# Building a minibinder against a DUF4262 domain: what each mutation did at the interface

The residue to look at first is a phenylalanine near the start of the target, in a loop that runs up to its first helix. It offers a flat, greasy, aromatic face, with charged and polar neighbours close by. The target is a DUF4262 domain-containing protein from Planctomycetia. Its site also includes a stretch of loop and strand carrying two glutamates, and a patch near the C-terminal end with leucine, isoleucine, lysine and glutamate side chains.

The binder is an 89-residue helical minibinder. Every structure and every verdict below was computed; nothing was measured at the bench.

Target sequence: MKKFTPESYSAEVIRNIRLHGFHLTYVPAEEEPSFCYSTGLFETAGIPELFISSLPPALSGELAHSYARRFKASSPPVGQRIEKEKTDPFDYYLINVELADLREYVLASIKYYEDRPFSYLQLVFPDIDMLFPHEQGYDYDQVILGDYSGIGYLKR

Starting binder, the first template: MFSEEELDEKLQKQIDRQVKFLEELLYGDDPEIRKIGRAVLELSADELEKIGDDVEKYRNPSNASAEELIGVFFKYSGWLKAMKEVLDQ

Modelled complex:
Amino acid sequence: MKKFTPESYSAEVIRNIRLHGFHLTYVPAEEEPSFCYSTGLFETAGIPELFISSLPPALSGELAHSYARRFKASSPPVGQRIEKEKTDPFDYYLINVELADLREYVLASIKYYEDRPFSYLQLVFPDIDMLFPHEQGYDYDQVILGDYSGIGYLKR
Amino acid sequence: MFSEEELDEKLQKQIDRQVKFLEELLYGDDPEIRKIGRAVLELSADELEKIGDDVEKYRNPSNASAEELIGVFFKYSGWLKAMKEVLDQ
């Protein structure tokens, strides 16, 4: 079989951005956990790109599609618990993440944007008991690369 | 950041992992997984457009066909068409 190349992959990225407003890259787990990231949303929708770790491809895709529809041409809330829409599987958080911390991950976006600016948010999801990483009893191995340090603190 | 050559090398590794995933989906040891892979490859453009409208199915896999669960990924990844062309040769 002919091997897929960075050039042919980049052509598919451009095609999906033109046709759908964004492209999704899903990298399956091997030694490290899986991850998924968008390319194009910053340019086409005026919102940050989305990074999701440690979820299967179908769920990652639905969350990214929901994010794109929900926050198109707006300012997604950062650091706040976001109540799920009817079609979402759970509540979630969006956190700031520096591109330097994503440089080994969001490679298709680095290639696409070259020297143009872009930014990411990371979606943080709960475990099966709907507990988030800052909550007591949380039990999931989610890779969090963004700034989660202030999440969940509320006045009593 | 990376040089152009370093970026392409690293991106190639991500691409290879995606191709390996598709190969396991199509030709792996699990017959139920292979059934999913074949069903996804046979989806029409209209069927792909409709996939993902029922989030409850994807959050609860017992309510969704296996091809619906993986089809959302292929709708937005762009790899489905390219993989069909390569694998059909």
């Amino acid at each position: 079989m002919k091997k897929f190349t960075p050039e042919s992959y980049s052509a598919e990225v451009i095609r999906n951005i033109r046709l759908h407003g964004f492209h999704l890259t899903y990298v399956p787990a091997e030694e490290e956990p899986s991850f998924c990231y968008s390319t194009g949303l910053f340019e086409t929708a005026g919102i940050p790109e989305l990074f999701i770790s440690s979820l299967p491809p179908a769920l990652s895709g639905e969350l990214a599609h929901s994010y794109a529809r929900r926050f198109k041409a707006s300012s997604p809330p950062v650091g706040q618990r976001i109540e799920k829409e009817k079609t979402d599987p759970f509540d979630y958080y969006l956190i700031n993440v520096e591109l330097a911390d994503l440089r080994e991950y969001v490679l298709a976006s680095i290639k696409y944007y070259e020297d143009r600016p872009f930014s990411y948010l990371q979606l943080v999801f709960p475990d099966i008991d709907m507990l988030f990483p800052h909550e007591q009893g949380y039990d999931y191995d989610q890779v969090i690369l963004g700034d989660y340090s202030g999440i969940g603190y509320l006045k009593r | 950041m990376f040089s152009e050559e370093e970026l392409d090398e690293k991106l190639q590794k991500q691409i290879d992992r995606q191709v390996k995933f598709l190969e396991e989906l199509l030709y792996g040891d699990d017959p139920e997984i292979r059934k999913i892979g074949r069903a996804v490859l046979e989806l029409s453009a209209d069927e792909l457009e409709k996939i993902g409208d029922d989030v409850e199915k994807y959050r609860n896999p017992s309510n969704a066909s296996a091809e619906e669960l993986i089809g959302v990924f292929f709708k937005y990844s762009g790899w489905l068409k390219a993989m069909k062309e390569v694998l059909d040769q």

The phenylalanine is target F4. Each round below mutated the template, meaning the best design up to that point.

## Round 1: R17I

R17I, in binder helix 1, was predicted to strengthen binding, and it became part of the template. R17 had packed on target V27, P28 and E30, hydrogen-bonded to the backbone of P28, and formed salt bridges with E30 and E32. I17 kept the packing but lost all the polar contacts. Binder K20 picked up a salt bridge with E30, which may have offset part of that loss. The pose also shifted, so the contacts don't fully explain the gain.

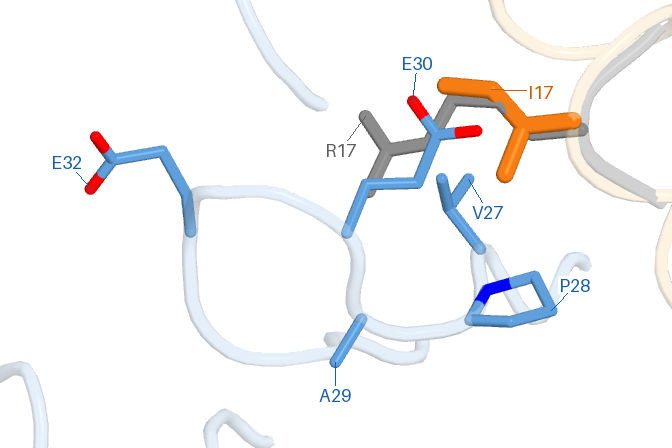
Close-up of R17I, with the old side chain in gray, the new one in orange and target residues V27, P28, A29, E30 and E32 in blue. Here and below, any dashes link polar atoms that lie close in one sampled model; a bond that most other predictions lack is treated as absent in the text.

## Round 2: Y76F and D88E

Y76F, in the loop before helix 5, and D88E, near the binder's C-terminus, made a design more likely to bind, by the model. Both were carried forward. Y76 had packed on target H20, F22, L24 and H65, with a side-chain hydrogen bond to H65 and backbone hydrogen bonds nearby. F76 only grazed N16 and H20. Residue 88 had little contact in either form. Elsewhere, the shifted pose gave Q14 packing on F35, Q18 a hydrogen bond to Y9, and D53 a salt bridge with R15. Those gains may have outweighed the losses, but the pair can't be separated.

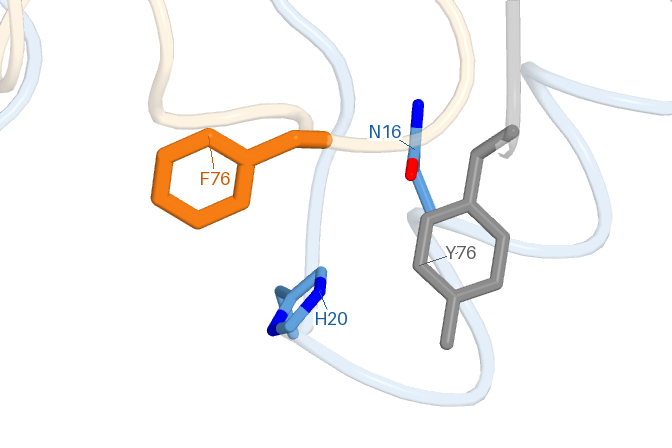
Close-up of Y76F, the old binder laid onto the new pose, with target residues N16 and H20.

## Round 3: K10M

K10M, in helix 1, was predicted to weaken binding, so the template kept its lysine. K10 had paired its positive charge with target E104 while packing on L107. M10 still lay against both residues, but a neutral side chain can't form a salt bridge, and that is the likeliest reason for the drop. The pose moved too: F73 gained packing on L24, Y26 and P57, while the contacts of Q14 with F35, Q18 with Y9 and D53 with R15 disappeared.

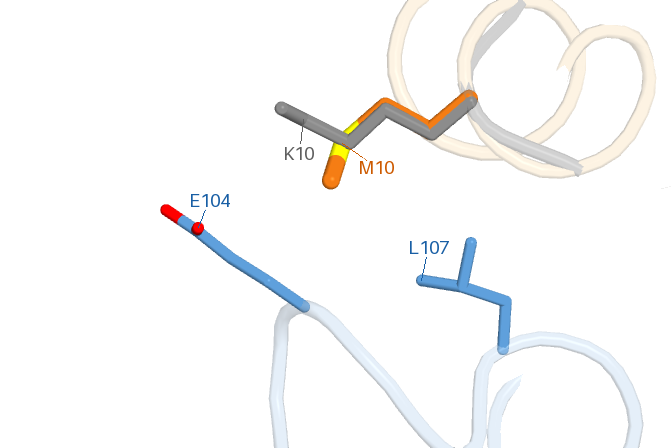
Close-up of K10M, with target residues E104 and L107.

## Round 4: G71S

With G71S, in helix 4, the design was less likely to bind, by the model, and the template stayed as it was. G71 had only brushed target F4, and S71 did no more. The visible losses lay elsewhere: Q18 let go of Y9, and L80 no longer packed on L24. The local contacts don't explain why so small a change would do this.

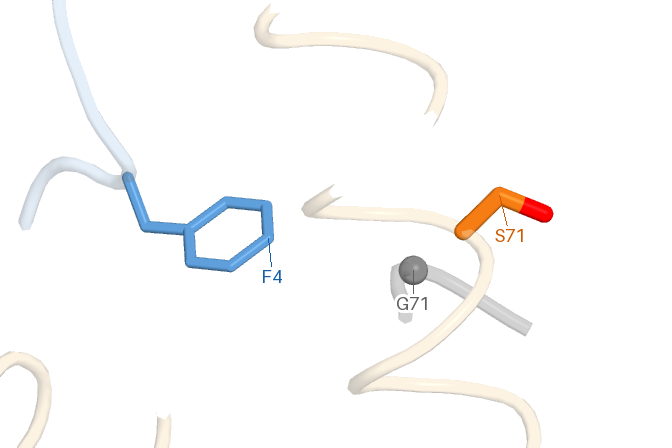
Close-up of G71S, with target residue F4.

## Round 5: I17R and S44V

I17R, which restored the original arginine, and S44V, in helix 2, were together predicted to strengthen binding, and both joined the template. R17 recovered its salt bridges with target E30 and E32 and its hydrogen bond to the backbone of P28, and still packed on V27 and P28. Residue 44 touched no target residue before or after. Opposite charges meeting is an appealing explanation, but losing that same arginine had also helped in round 1. The value of R17 therefore seems to depend on the rest of the design, and S44V may have contributed.

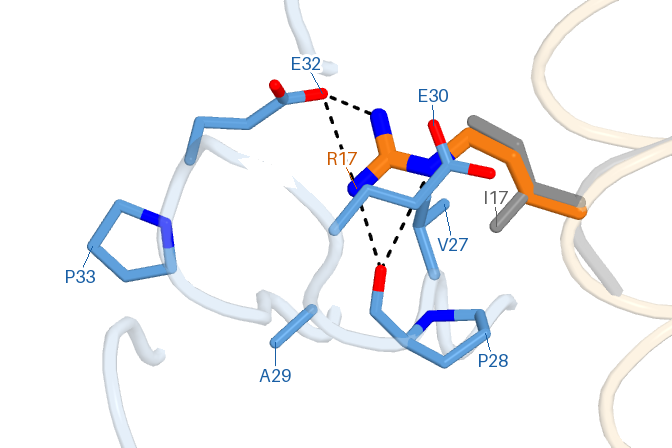
Close-up of I17R, with target residues V27, P28, A29, E30, E32 and P33.

## Round 6: E67D and F76M

E67D, in helix 4, and F76M, in the loop, were together predicted to weaken binding, and neither was kept. D67 held the contact with target K3 and added one with F4, so position 67 showed no obvious loss. F76 had packed on H20, whereas M76 only grazed H20 and N16. Losing the flat aromatic ring beside the histidine may be what hurt, though the two mutations weren't tested apart.

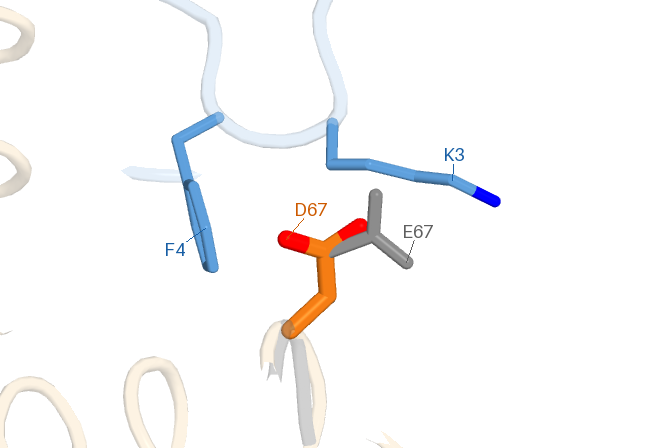
Close-up of E67D, with target residues K3 and F4.

## Round 7: L7A and L11K

L7A and L11K, both in helix 1, made the design much less likely to bind, by the model, and were dropped. L7 had packed on target L107, I110 and K111, and L11 on P6, L107 and A108. The model could not settle on a reliable placement for the double mutant, so its new contacts can't be read. The likely problem is that a largely greasy patch lost one bulky side chain and had to face a charged one, but how the blame divides is unknown.

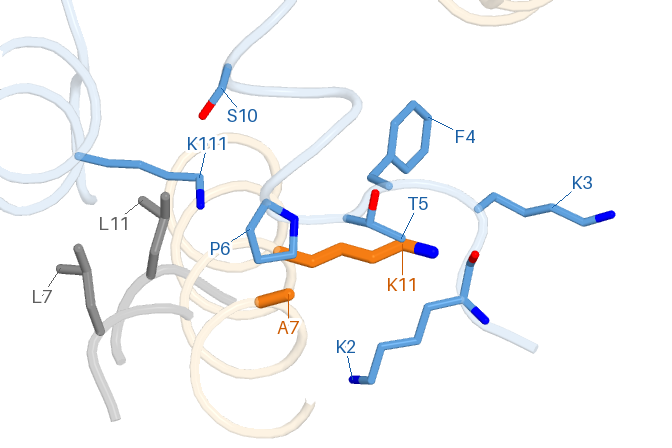
Close-up of L7A and L11K, the variant laid onto the earlier design's pose, with target residues K2, K3, F4, T5, P6, S10 and K111.

## Round 8: F74Y

F74Y, a lone mutation in helix 4, was predicted to weaken binding sharply, so F74 stayed. Phenylalanine and tyrosine showed the same contacts: packing on target F4, Y9 and E12, plus a backbone hydrogen bond to N16. The only chemical difference is a hydroxyl, which may be costly to bury where it finds no partner. Away from the site of the change, F2 lost its contact with E104 and L80 gained one with G61.

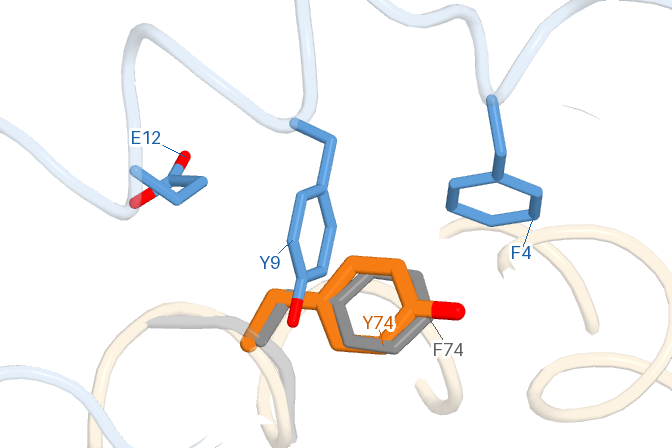
Close-up of F74Y, with target residues F4, Y9 and E12.

## Round 9: R17W and E67I

R17W and E67I left predicted binding about where it was, and the template did not change. W17 kept the packing on target V27, P28 and E30 but gave up the salt bridges and the hydrogen bond. K20 again formed a salt bridge with E30, which may have softened the loss. I67 traded K3 for M1 and F4. With two mutations at once, a small gain and a small loss could be cancelling out.

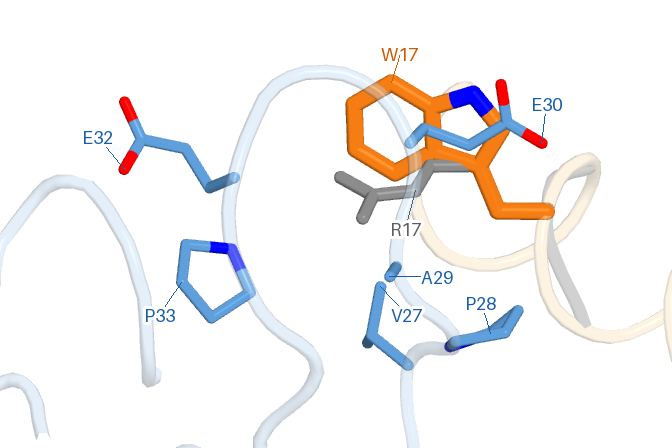
Close-up of R17W, with target residues V27, P28, A29, E30, E32 and P33.

## Round 10: R17L and E67A

R17L and E67A also came out level with the template, which again stood. L17 behaved much like W17, packing on target V27, P28 and E30 without any polar contacts, while K20 paired with E30. A67 still packed on K3 despite its small size. It seems the packing at position 17 can be supplied by quite different side chains as long as a nearby lysine covers E30.

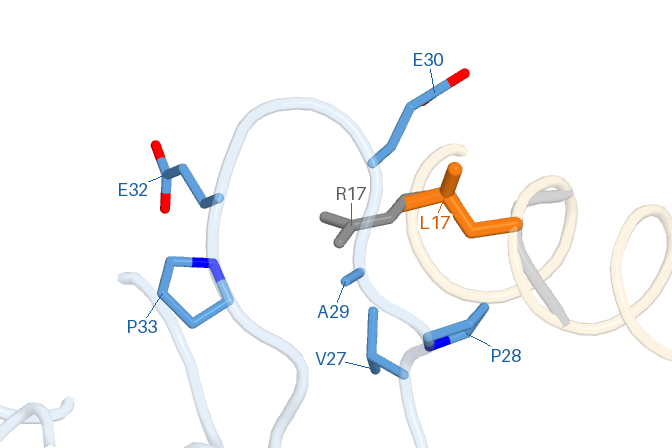
Close-up of R17L, with target residues V27, P28, A29, E30, E32 and P33.

## Round 11: E67L, F74M and F76V

E67L, F74M and F76V were together predicted to weaken binding by a wide margin, and all three were discarded. L67 moved onto target F4, Y9 and E12, the residues F74 had covered. M74 packed on L24 instead and lost its backbone hydrogen bond to N16, while V76 had no steady contact at all. Replacing two aromatic rings with aliphatic side chains probably cost more than L67 returned, though the shares can't be assigned.

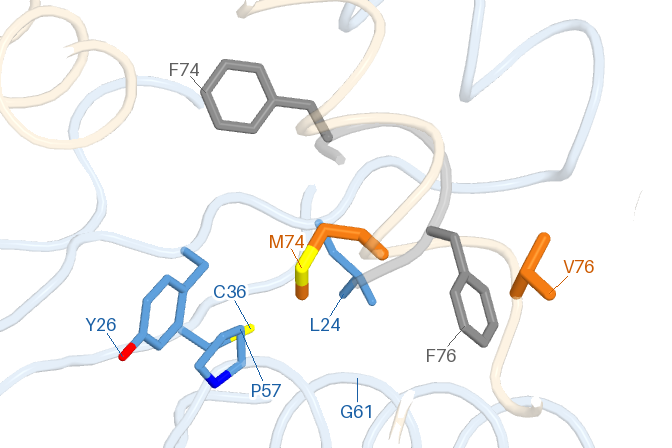
Close-up of F74M and F76V, the old binder laid onto the new pose, with target residues L24, Y26, C36, P57 and G61.

## Round 12: A45L, I51A and G71S

A45L and I51A, in helix 2, and G71S, in helix 4, were together more likely to bind, by the model, and all three entered the template. Residue 45 never touched the target, and residue 51 only grazed R15 and L19 in either form. S71 now packed on F4, and S77 gained a backbone hydrogen bond to N16. G71S alone had looked harmful in round 4, on an earlier template, so it can't be given the credit here. The contacts leave the cause open.

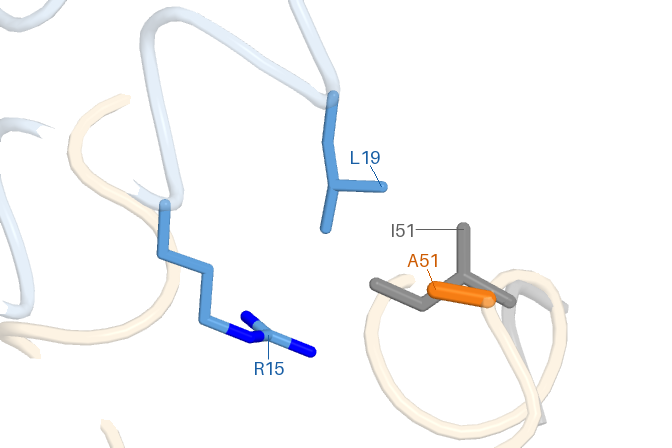
Close-up of I51A, with target residues R15 and L19.

## Round 13: G78T and L87W

G78T and L87W, both in helix 5, were predicted to weaken binding strongly, and the template kept G78 and L87. T78 packed on target H65, which G78 had only brushed, while W87 lost the slight contact L87 had with A58. Next door, S77 lost its packing on L24 and its hydrogen bond to that residue's backbone. Extra bulk at position 78 may have pushed S77 away, but L87W could equally be at fault.

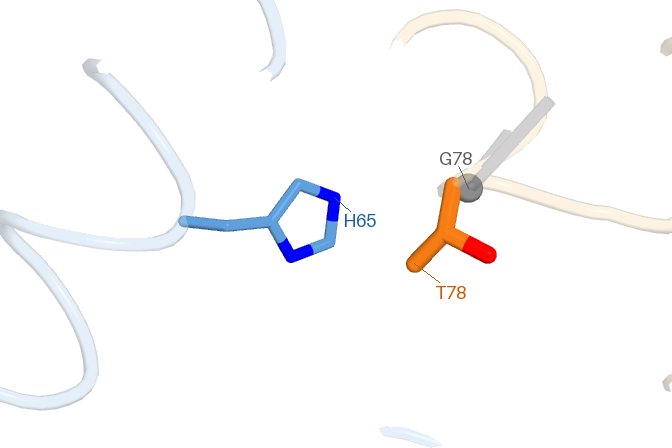
Close-up of G78T, with target residue H65.

## Round 14: F21I, F74P and F76L

With F21I, F74P and F76L, the design was far less likely to bind, by the model, and none was kept. I21 held target P28 but lost P57. P74 kept the backbone hydrogen bond to N16 yet no longer packed on F4, Y9 or E12. L76 only skimmed N16 and H20. All three positions lost an aromatic ring, which fits the result without showing which loss mattered most.

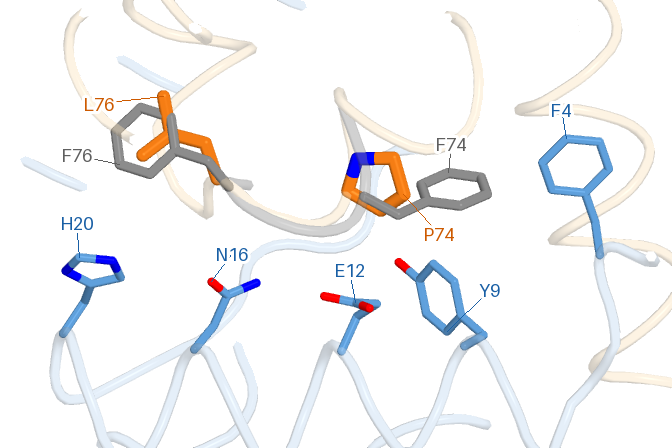
Close-up of F74P and F76L, with target residues F4, Y9, E12, N16 and H20.

## Round 15: F76T and S77Y

F76T and S77Y were predicted to weaken binding heavily, and the template stood. T76 gave up the packing on target H20. Y77 packed on N16, H20, F22 and H65, but lost the small serine's hydrogen bond to the backbone of L24 and its contacts with H23 and L24. A bulky ring may simply not suit that spot, although F76T clouds the reading.

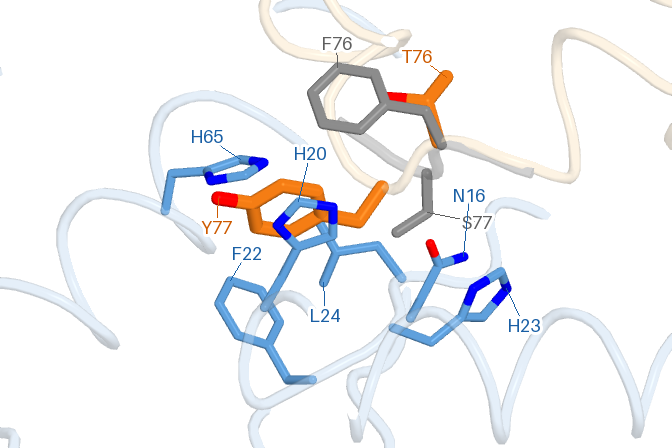
Close-up of F76T and S77Y, with target residues N16, H20, F22, H23, L24 and H65.

## The best design

The best design was the template from round 12. It carried S44V, A45L, I51A, G71S, Y76F and D88E, with the original R17 back in place. By the model, it was much more likely to bind than the starting binder.

Final binder: MFSEEELDEKLQKQIDRQVKFLEELLYGDDPEIRKIGRAVLELVLDELEKAGDDVEKYRNPSNASAEELISVFFKFSGWLKAMKEVLEQ

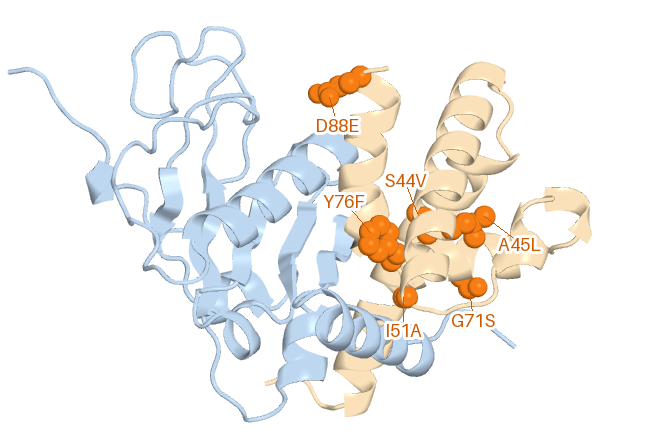
The whole final complex, with the target in pale blue, the binder in pale orange and the side chains that differ from the start as orange spheres.

## What this target wants from a binder

The predictions favor an aromatic, purely greasy side chain against target F4 and Y9. F74 fills that role, and it is the clearest lesson here, because adding a single hydroxyl was enough to do large predicted damage. Phenylalanine also looks best at position 76, near H20, though every replacement for it was tested alongside other mutations.

Along helix 1, keep bulky greasy residues at 7 and 11 to cover P6, L107 and I110; the evidence is one double mutant. Keep a positive charge at 10 for E104. Position 17 is forgiving: arginine, isoleucine, leucine and tryptophan all served in some context, so neither charge nor grease is a firm rule there.

Position 67 tolerated isoleucine and alanine in pairs that came out level, so it seems less critical. Small residues look safer at 77 and 78, again with doubt from paired changes. Serine at 71 depended on its context. Above all, don't judge a mutation by how many contacts it adds: Y77 touched more side chains, and its design still fell far behind.